The target was an inorganic diphosphatase from Bacteroidota, possibly a single domain of it, and the starting design was an antibody Fv.

Target sequence: MINPWHDVSIGPNSPEYVTGVIEIPKGSKGKYELDKESGMLLLDRVLFSAVHYPANYGFIPQTFCEDHDPLDILIISQIDIPSMTLVKAKVIGVMRMIDGGEADDKIIAVAADDQSVNYYEDISELPPHLMKETHRFFRGL

Starting design: VH: EVQLVQSGPELKKPGASVKVSCKASGYTFTYPYMNWVRQAPGQGLEWMGWIIIITGKPTYADDFKGRFVFSLDTSVSTAYLQISSLKAEDTAVYYCERRYSSSNWGQGTLVTVSS VL: DIQVTQSPSSLSASVGDRVTITCITSTDGFIGTNWYQQKPGKVPKLLISGASKLQPGVPSRFSGSGSGTDFTLTISSLQPEDVATYYCLQEGYDTDTFGQGTKVEIK

Backbone model:
């Protein structure tokens, strides 16, 4: 059996592309986190009310370091991408956040192989209400 | 302790280029971006844009699209601002700023463009 | 782009006076509001983040408030060391926008 944590290759060297590991699909009411020790997803909680994840959500494995958790990434795609899927993602910006007085910024990217979104080059090209609603979702979480 | 140390003042003629450096220490240089801010003499603060550290992808404010280029050398934890085809109105102090839980500023680099 | 209007552009007040500076944005779609202090010849210093969070080491006479499009920095009792130019910063999703600044002087 392949261990997804140990057998996942690091993304390409291109400065604008990263590999994201999806933890939570778009539309999910489940908040999943990768359990580093087991390599499996842990269900942290089920979101209250009708609130759903606005985009595919995960982390960038290249950004592990001793000082903090890996960077969070939101990957925009027309599809709901299953948990534990590797996605080549084109970074288009950062959504800045503060959680509990600390920075909690999210990298914003598009799925590089999704032709419906891969033409975006910058976060300013996205529909303005999308980022407002996404920010509101994480602020309320 | 987080520190941002910028390169020294520059005196340039119109049409030249300049490269300002901003060396970071006291934290891991991966999270998530570095801001650049301009202040012309006697004027207010003006956000120029930022660069995402993990990718080197820059974002520029509208007034700074063109002659202004952000770059990185992550091996020495340093961000750069390059200004080409310098004009007299580029005379300003240029700051780098890191915002992560707090706000840390470089000491500023005065670029003077004079005939 | 977010347009930010800061007022007044300057003010003069006595030691002990209550000082209020306002920052109005063209839209309510921003992420946060920061307030900076810049003393003459010095680098800017962050006082308030997220509209109301006082930064460590900043005197408690400084406070921030506001929501939507209207934000306020208040100095409850102006002190001589508070002579500076104050800037609001509106954090957008893909841009930052500074206010024009407010120069605060002692009468």
């Amino acid at each position: 059996m392949i261990n997804p944590w140990h057998d996942v290759s690091i993304g390409p060297n291109s400065p604008e592309y990263v590999t994201g590991v999806i933890e939570i699909p778009k539309g999910s009411k489940g908040k999943y986190e990768l359990d580093k020790e087991s390599g499996m997803l842990l269900l942290d909680r089920v979101l209250f009310s009708a609130v759903h994840y606005p985009a595919n959500y995960g982390f960038i494995p290249q950004t592990f370091c001793e000082d903090h958790d890996p960077l969070d990434i939101l990957i925009i795609s027309q599809i709901d991408i299953p948990s534990m899927t590797l996605v080549k993602a084109k970074v288009i910006g950062v959504m800045r956040m503060i959680d509990g007085g600390e920075a909690d910024d999210k990298i914003i990217a598009v799925a590089a192989d999704d032709q419906s979104v891969n033409y975006y080059e910058d976060i300013s090209e996205l529909p303005p209400h999308l980022m407002k609603e996404t920010h509101r979702f994480f602020r309320g979480l | 302790e987080v520190q941002l140390v910028q390169s020294g003042p520059e005196l340039k003629k119109p049409g030249a280029s300049v490269k300002v450096s901003c060396k970071a220490s006291g934290y891991t240089f991966t999270y998530p971006y570095m801001n650049w801010v301009r202040q012309a003499p006697g004027q207010g603060l003006e956000w120029m844009g930022w660069i995402i550290i993990i990718t080197g992808k820059p974002t520029y404010a509208d007034d700074f699209k063109g002659r202004f280029v952000f770059s990185l050398d992550t091996s020495v934890s340093t961000a750069y601002l390059q200004i080409s085809s310098l004009k007299a109105e580029d005379t300003a102090v240029y700051y780098c700023e890191r915002r992560y839980s707090s706000s840390n500023w470089g000491q500023g680099t005065l670029v003077t463009v004079s005939s | 782009d977010i347009q930010v209007t800061q007022s007044p552009s300057s003010l003069s007040a006595s030691v002990g006076d209550r000082v209020t500076i306002t920052c109005i944005t063209s839209t309510d779609g921003f992420i946060g509001t920061n307030w900076y202090q810049q003393k003459p010849g010095k680098v800017p210093k962050l006082l308030i983040s997220g509209a109301s969070k006082l930064q460590p080491g900043v005197p408690s006479r400084f406070s921030g408030s506001g929501s939507g499009t209207d934000f306020t920095l208040t100095i409850s009792s102006l002190q001589p060391e508070d002579v500076a130019t104050y800037y609001c910063l509106q954090e957008g999703y893909d841009t930052d926008t500074f206010g024009q600044g407010t120069k605060v002087e002692i009468k």

All structures and effects on binding described here were computed, not measured. Heavy- and light-chain residues carry the prefixes H: and L:, while target residues have none. Numbering is sequential along each chain rather than following an antibody scheme.

The starting design surrounded the target's loop residue R96. H:Y33, H:W50, L:I31 and L:E91 lay against it, the backbones of L:G92 and L:T95 hydrogen-bonded to it, and L:D96 formed a salt bridge with it. CDR-H2 covered the strand from V91 to V94, H:Y31 reached L71 and D105, and L:Y93 rested on the helix bearing M131 and H135. Each candidate was made from, and compared with, the best design so far, called the reference.

## Candidate 1: H:I52->L + H:Y100->R

H:I52 in CDR-H2 lay against G93 and V94, and H:Y100 in CDR-H3 against A103. Predicted affinity for the target improved, and both mutations were carried forward.

H:L52 only grazed V91 and I107. H:R100 kept the A103 contact, hydrogen-bonded to the M97 backbone and formed a salt bridge with D105. These polar bonds probably outweighed its proximity to the like-charged R96, although neither mutation was tested alone. Elsewhere, H:K57 gained a salt bridge with D122.

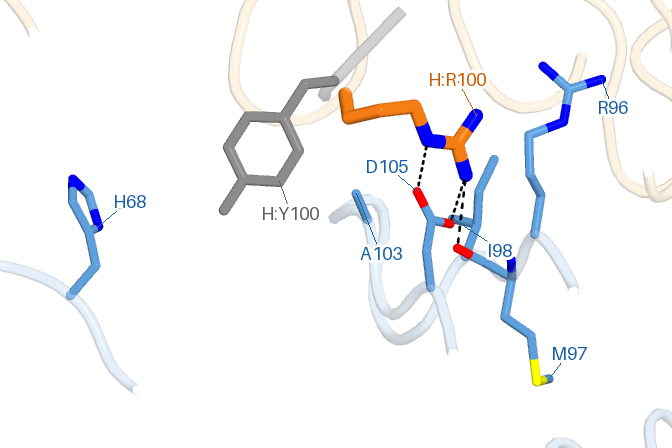
H:Y100->R is shown with target residues R96, M97, A103 and D105, with the old side chain gray, the new one orange and the target's residues blue. Dashes in these pictures mark polar contacts in a single prediction; only those that persist from model to model count as bonds in the text.

## Candidate 2: H:I54->T + L:D94->E

H:I54 in CDR-H2 contacted L71, and L:D94 in CDR-L3 contacted the helix residue I123. The predicted effect on binding was about neutral, and the reference was retained.

Both replacements kept those contacts, though the binder moved and the H:K57 salt bridge was lost. Threonine is branched like isoleucine and retains a methyl group, which may have sufficed against L71.

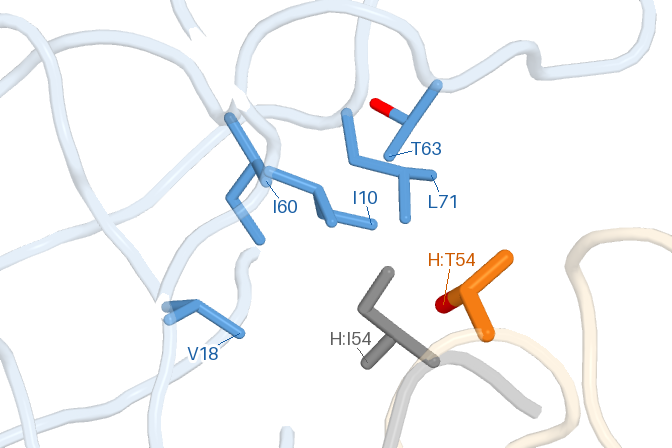
H:I54->T is shown with target residues V18, I60, T63 and L71.

## Candidate 3: L:K53->L + L:D94->W

L:K53 in CDR-L2 brushed G101, and L:D94 lay against I123. In the modelled complex, this variant bound about as favorably as the reference and was not adopted.

L:L53 still only brushed G101, and L:W94 found no partner beyond I123, while L:E91 lost its salt bridge with R96. The added hydrophobic bulk apparently offered little net benefit.

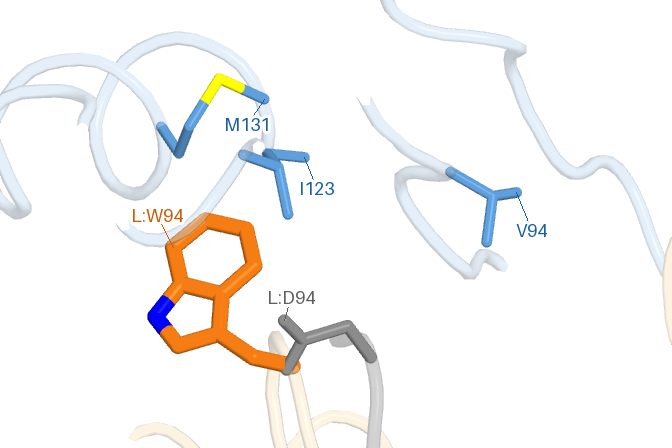
L:D94->W is shown with target residues V94, I123 and M131.

## Candidate 4: H:Y33->H + L:T95->P

H:Y33 in CDR-H1 lay against R96, and the backbone of L:T95 in CDR-L3 hydrogen-bonded to it. Predicted binding moved downward, so the reference stood.

H:H33 still contacted R96 in an altered pose, but L:P95 made no consistent contact. Proline may have constrained the loop out of its bonding geometry, and histidine's smaller ring may also have contributed.

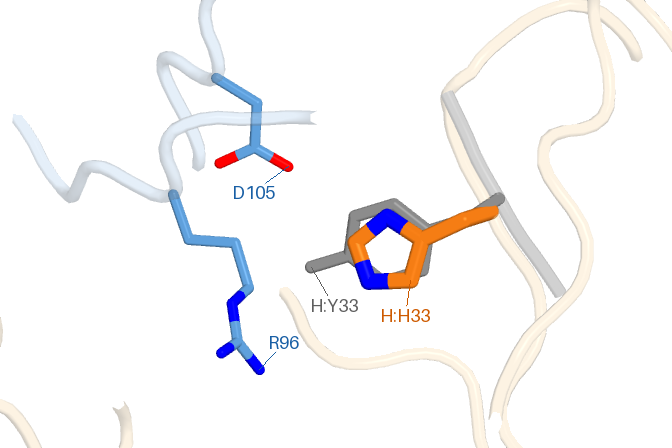
H:Y33->H is shown with target residues R96 and D105.

## Candidate 5: L:D94->E + L:D96->N

In CDR-L3, L:D94 contacted I123 and L:D96 paired with R96. Given these mutations, the model expected diminished binding, and they were discarded.

L:N96 offered R96 a hydrogen bond in place of the salt bridge, and L:E94 left I123. The binder repositioned, and H:R100 lost its salt bridge with D105. Because L:D94->E had been tolerated in candidate 2, removing the charge opposite R96 was the likelier cause.

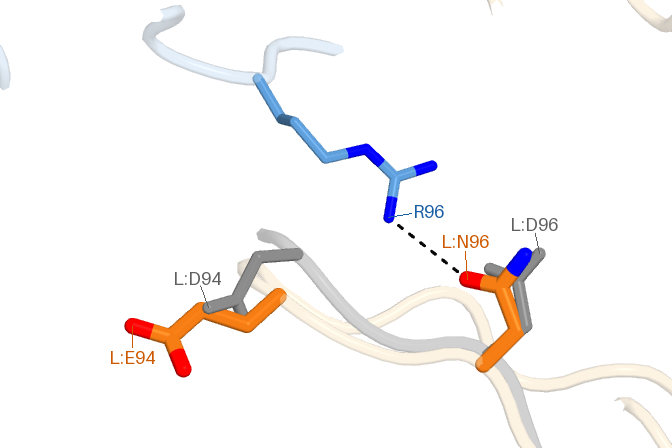
L:D94->E + L:D96->N is shown with target residue R96, with the old binder laid onto the new pose.

## Candidate 6: H:I54->N + L:I31->M

H:I54 contacted L71, while L:I31 in CDR-L1 lay along R96, M97 and I98. Predicted affinity worsened, leaving the reference unchanged.

The pose changed, and H:N54 had no lasting contact. L:M31 kept R96 but exchanged M97 and I98 for H135. Asparagine, unlike isoleucine and threonine, has no methyl group to offer L71, which may explain part of the loss.

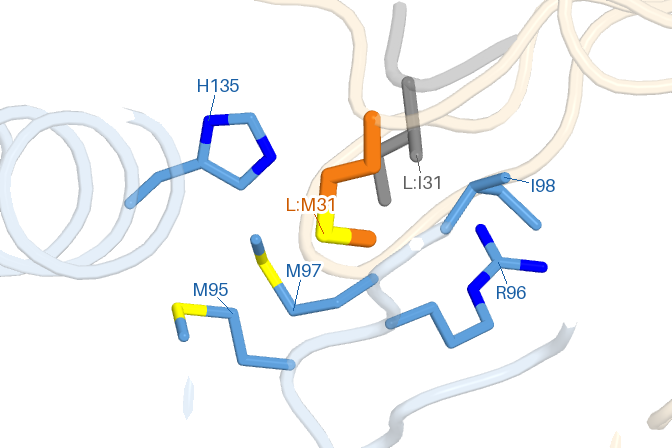
L:I31->M is shown with target residues R96, M97, I98 and H135.

## Candidate 7: H:R100->T + L:T95->I

H:R100 engaged M97, A103 and D105, and the L:T95 backbone bonded to R96. The computed effect was a reduction in binding, and neither mutation was kept.

H:T100 merely grazed A103, and L:I95 lost the hydrogen bond to R96. Threonine lacks arginine's reach and charge, but either mutation could have accounted for the decline.

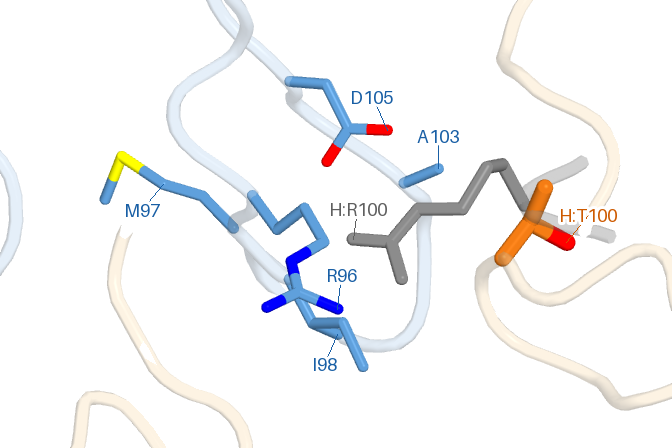
H:R100->T is shown with target residues R96, M97, A103 and D105.

## Candidate 8: H:W50->E + H:R100->T

H:W50 in CDR-H2 covered V94 and R96, and H:R100 bonded to M97 and D105. In the modelled complex, this variant bound far less favorably than the reference and was dropped.

The binder could not be placed reliably, so its contacts were unknown. H:R100->T had accompanied a smaller loss in candidate 7, suggesting that replacing a broad aromatic ring with a carboxylate beside V94 added to the damage.

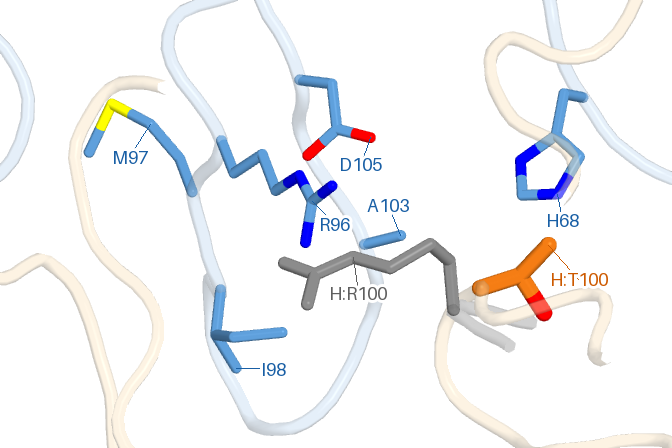
H:R100->T is shown with target residues H68, R96, M97, A103 and D105.

## Candidate 9: H:L52->V + L:K53->D

H:L52 lightly touched V91 and I107, and L:K53 lightly touched G101. Predicted binding fell sharply, and the reference remained.

No dependable pose emerged, and the faint original contacts did not explain so large a loss. Valine may have been too short for the strand surface, or aspartate may have been repelled by the acidic loop around G101.

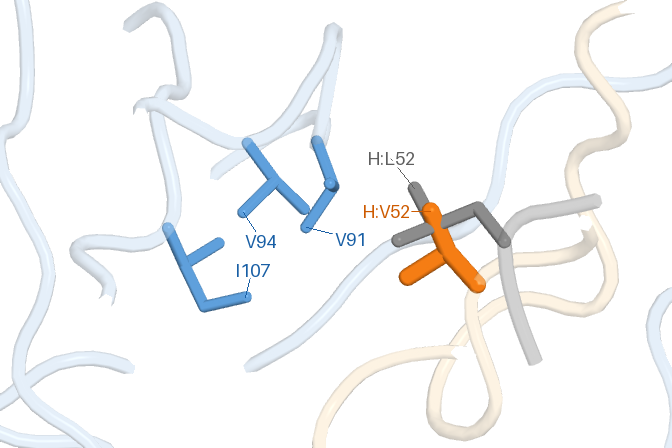
H:L52->V is shown with target residues V91, V94 and I107.

## Candidate 10: H:T55->A + L:D94->N

H:T55 in CDR-H2 contacted P15, E16 and V91, and L:D94 contacted I123. The model expected improved binding, and this candidate became the reference.

The binder resettled with H:A55 against E16 and V91 and L:N94 only skimming I123. These sparser contacts did not explain the gain. Alanine may have allowed a closer approach to the E16 loop, or asparagine may have eased repulsion from D122.

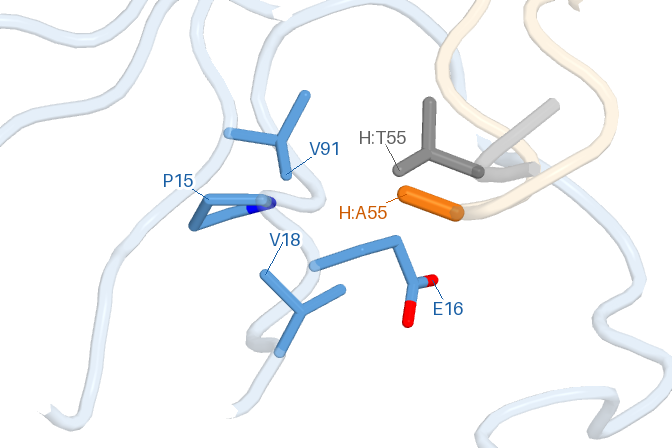
H:T55->A is shown with target residues P15, E16, V18 and V91.

## Candidate 11: H:P58->V + L:T95->D

H:P58 in CDR-H2 had marginal contact with P12, and the L:T95 backbone bonded to R96. Predicted affinity was roughly maintained, and the reference was kept.

After some movement of the binder, H:V58 was similarly marginal, now beside D122, and L:D95 preserved the hydrogen bond. A bond made by the backbone could apparently survive this change of side chain.

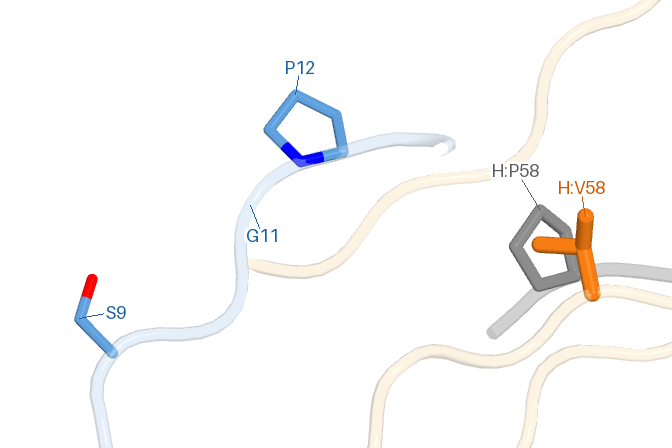
H:P58->V is shown with target residues S9, G11 and P12.

## Candidate 12: H:S101->Y + L:I31->L

H:S101 in CDR-H3 had no persistent contact in the reference, and L:I31 lay against R96. The predicted effect was an improvement, and both mutations were carried forward.

H:Y101 reached C65, E66 and A103, while L:L31 kept the R96 contact. As the pose adjusted, H:R98 formed a salt bridge with E66, H:Y31 met V94 and H:R100 settled against R96. The tyrosine ring plausibly filled space that serine had left empty, though its contribution was not isolated.

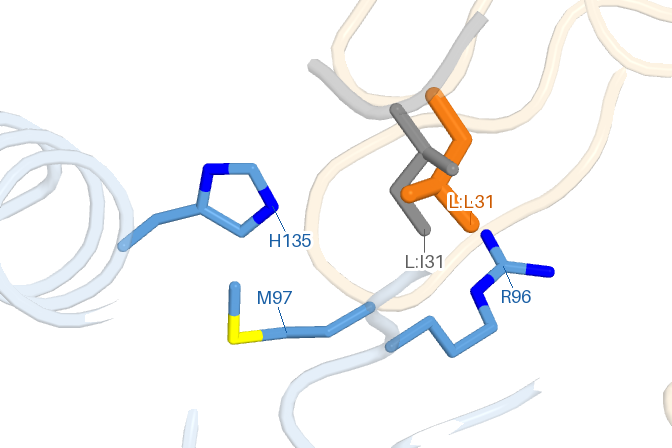
L:I31->L is shown with target residues R96, M97 and H135.

## Candidate 13: H:R100->I + L:L31->E

H:R100 contacted R96 and A103 and bonded to M97 and D105, while L:L31 contacted R96. In the modelled complex, this variant bound less favorably and did not replace the reference.

H:I100 retained only A103, and H:Y33 lost R96. L:E31 gained hydrogen bonds to H135 and the I98 backbone, but these apparently did not compensate for the arginine's lost bonds.

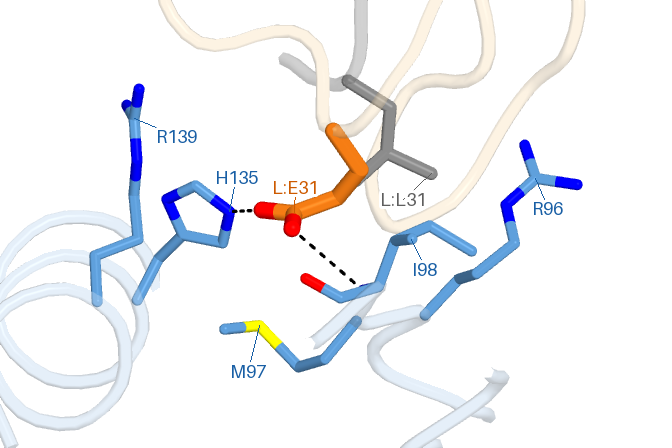
L:L31->E is shown with target residues R96, M97, I98 and H135.

## Candidate 14: H:R100->S + L:T95->D

H:R100 linked M97 and D105, and the L:T95 backbone held R96. Predicted binding moved downward, and the reference stood.

H:S100 hydrogen-bonded to E66 instead, L:D95 only grazed R96, and H:Y31 lost its hydrogen bond to D105. Since L:T95->D had been tolerated in candidate 11, albeit on an earlier reference, removing the arginine was the more probable cause.

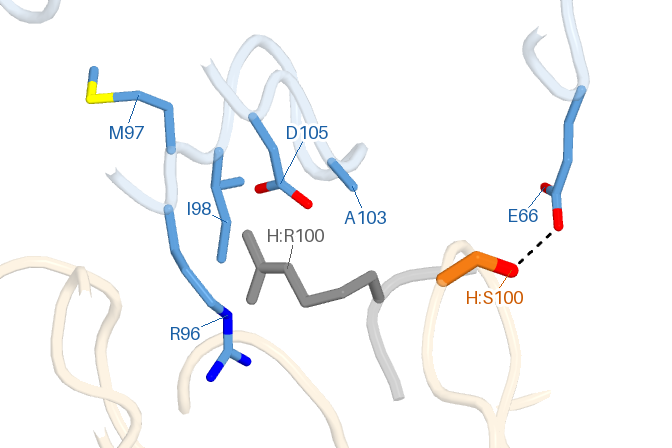
H:R100->S is shown with target residues E66, R96, M97, A103 and D105.

## Candidate 15: H:Y101->W + L:L31->K

H:Y101 lay against C65, E66 and A103, and L:L31 against R96. The model expected diminished binding, and both mutations were set aside.

H:W101 contacted H68 instead of the tyrosine's partners, and L:K31 left R96, only brushing I98. The larger ring may not have fitted the tyrosine's site, and lysine may have been repelled by R96.

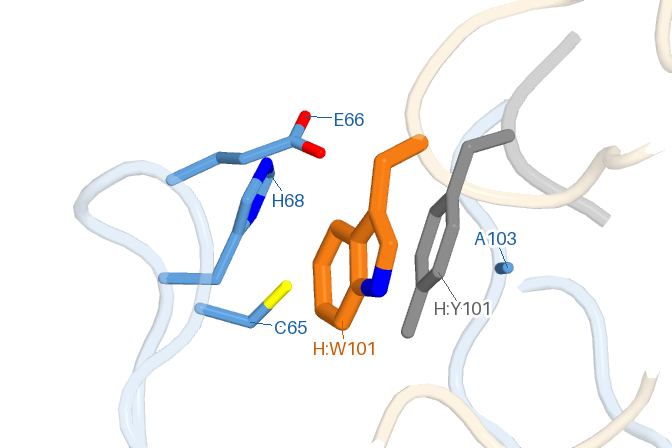
H:Y101->W is shown with target residues C65, E66, H68 and A103.

## Candidate 16: L:D28->W + L:E91->Y

L:D28 in CDR-L1 made no regular contact, and L:E91 in CDR-L3 lay against R96. Predicted affinity worsened, and the reference was retained.

L:W28 remained unengaged. L:Y91 contacted R96 and I98, but H:R100 lost its contact with R96 and its bond to M97. Tyrosine probably crowded this region while removing a favorable negative charge.

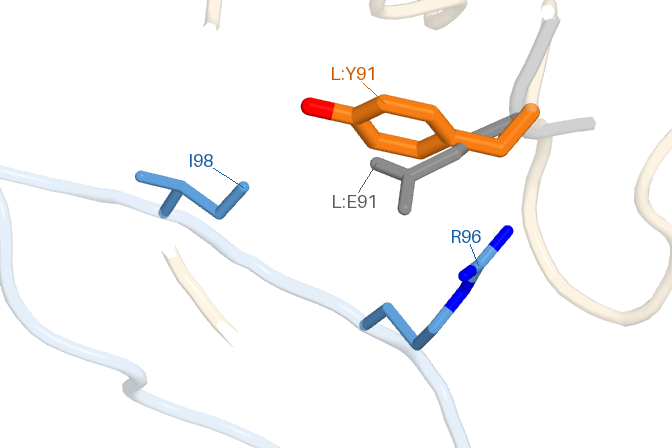
L:E91->Y is shown with target residues R96 and I98.

## Resulting design and target preferences

The best design was candidate 12, which combined H:I52->L + H:T55->A + H:Y100->R + H:S101->Y + L:I31->L + L:D94->N. It was predicted to bind far better than the starting design, with a confidently modelled interface.

Final design: VH: EVQLVQSGPELKKPGASVKVSCKASGYTFTYPYMNWVRQAPGQGLEWMGWILIIAGKPTYADDFKGRFVFSLDTSVSTAYLQISSLKAEDTAVYYCERRRYSSNWGQGTLVTVSS VL: DIQVTQSPSSLSASVGDRVTITCITSTDGFLGTNWYQQKPGKVPKLLISGASKLQPGVPSRFSGSGSGTDFTLTISSLQPEDVATYYCLQEGYNTDTFGQGTKVEIK

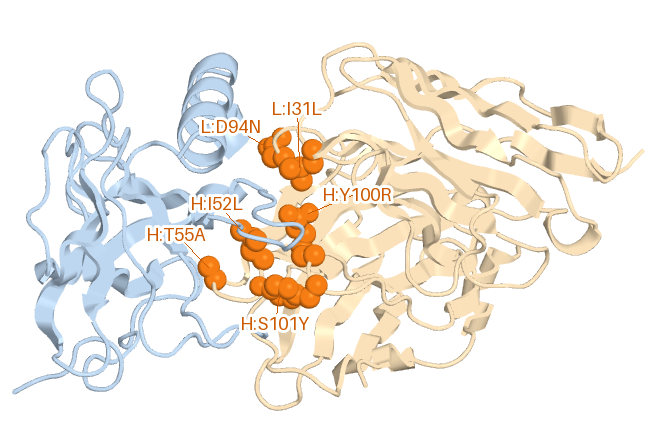
The whole final complex is shown with the target pale blue, the binder pale orange and side chains that differ from the start as orange spheres.

Because mutations came in pairs, preferences at single positions remained inferences. The predictions favored enclosing R96 with aromatic rings at H:Y33 and H:W50, acids at L:E91 and L:D96, a branched aliphatic residue at L:31, and backbone hydrogen bonds from L:G92 and L:T95. In CDR-H3, they favored arginine at H:100 to reach D105 and the M97 backbone, and tyrosine at H:101 against C65 and E66, supported by the H:R98 salt bridge. In CDR-H2, they favored leucine at H:52 over the V94 strand, a methyl-bearing side chain at H:54 against L71, and a small residue at H:55. L:94 accepted varied side chains, with neutral asparagine in the best design.

The predictions disfavored candidates that removed H:R100, neutralized the acids beside R96, or placed lysine at L:31, proline or isoleucine at L:95, or tryptophan at H:101. The largest predicted losses came with H:W50->E + H:R100->T and H:L52->V + L:K53->D, each of which reduced a hydrophobic CDR-H2 side chain and added an acid.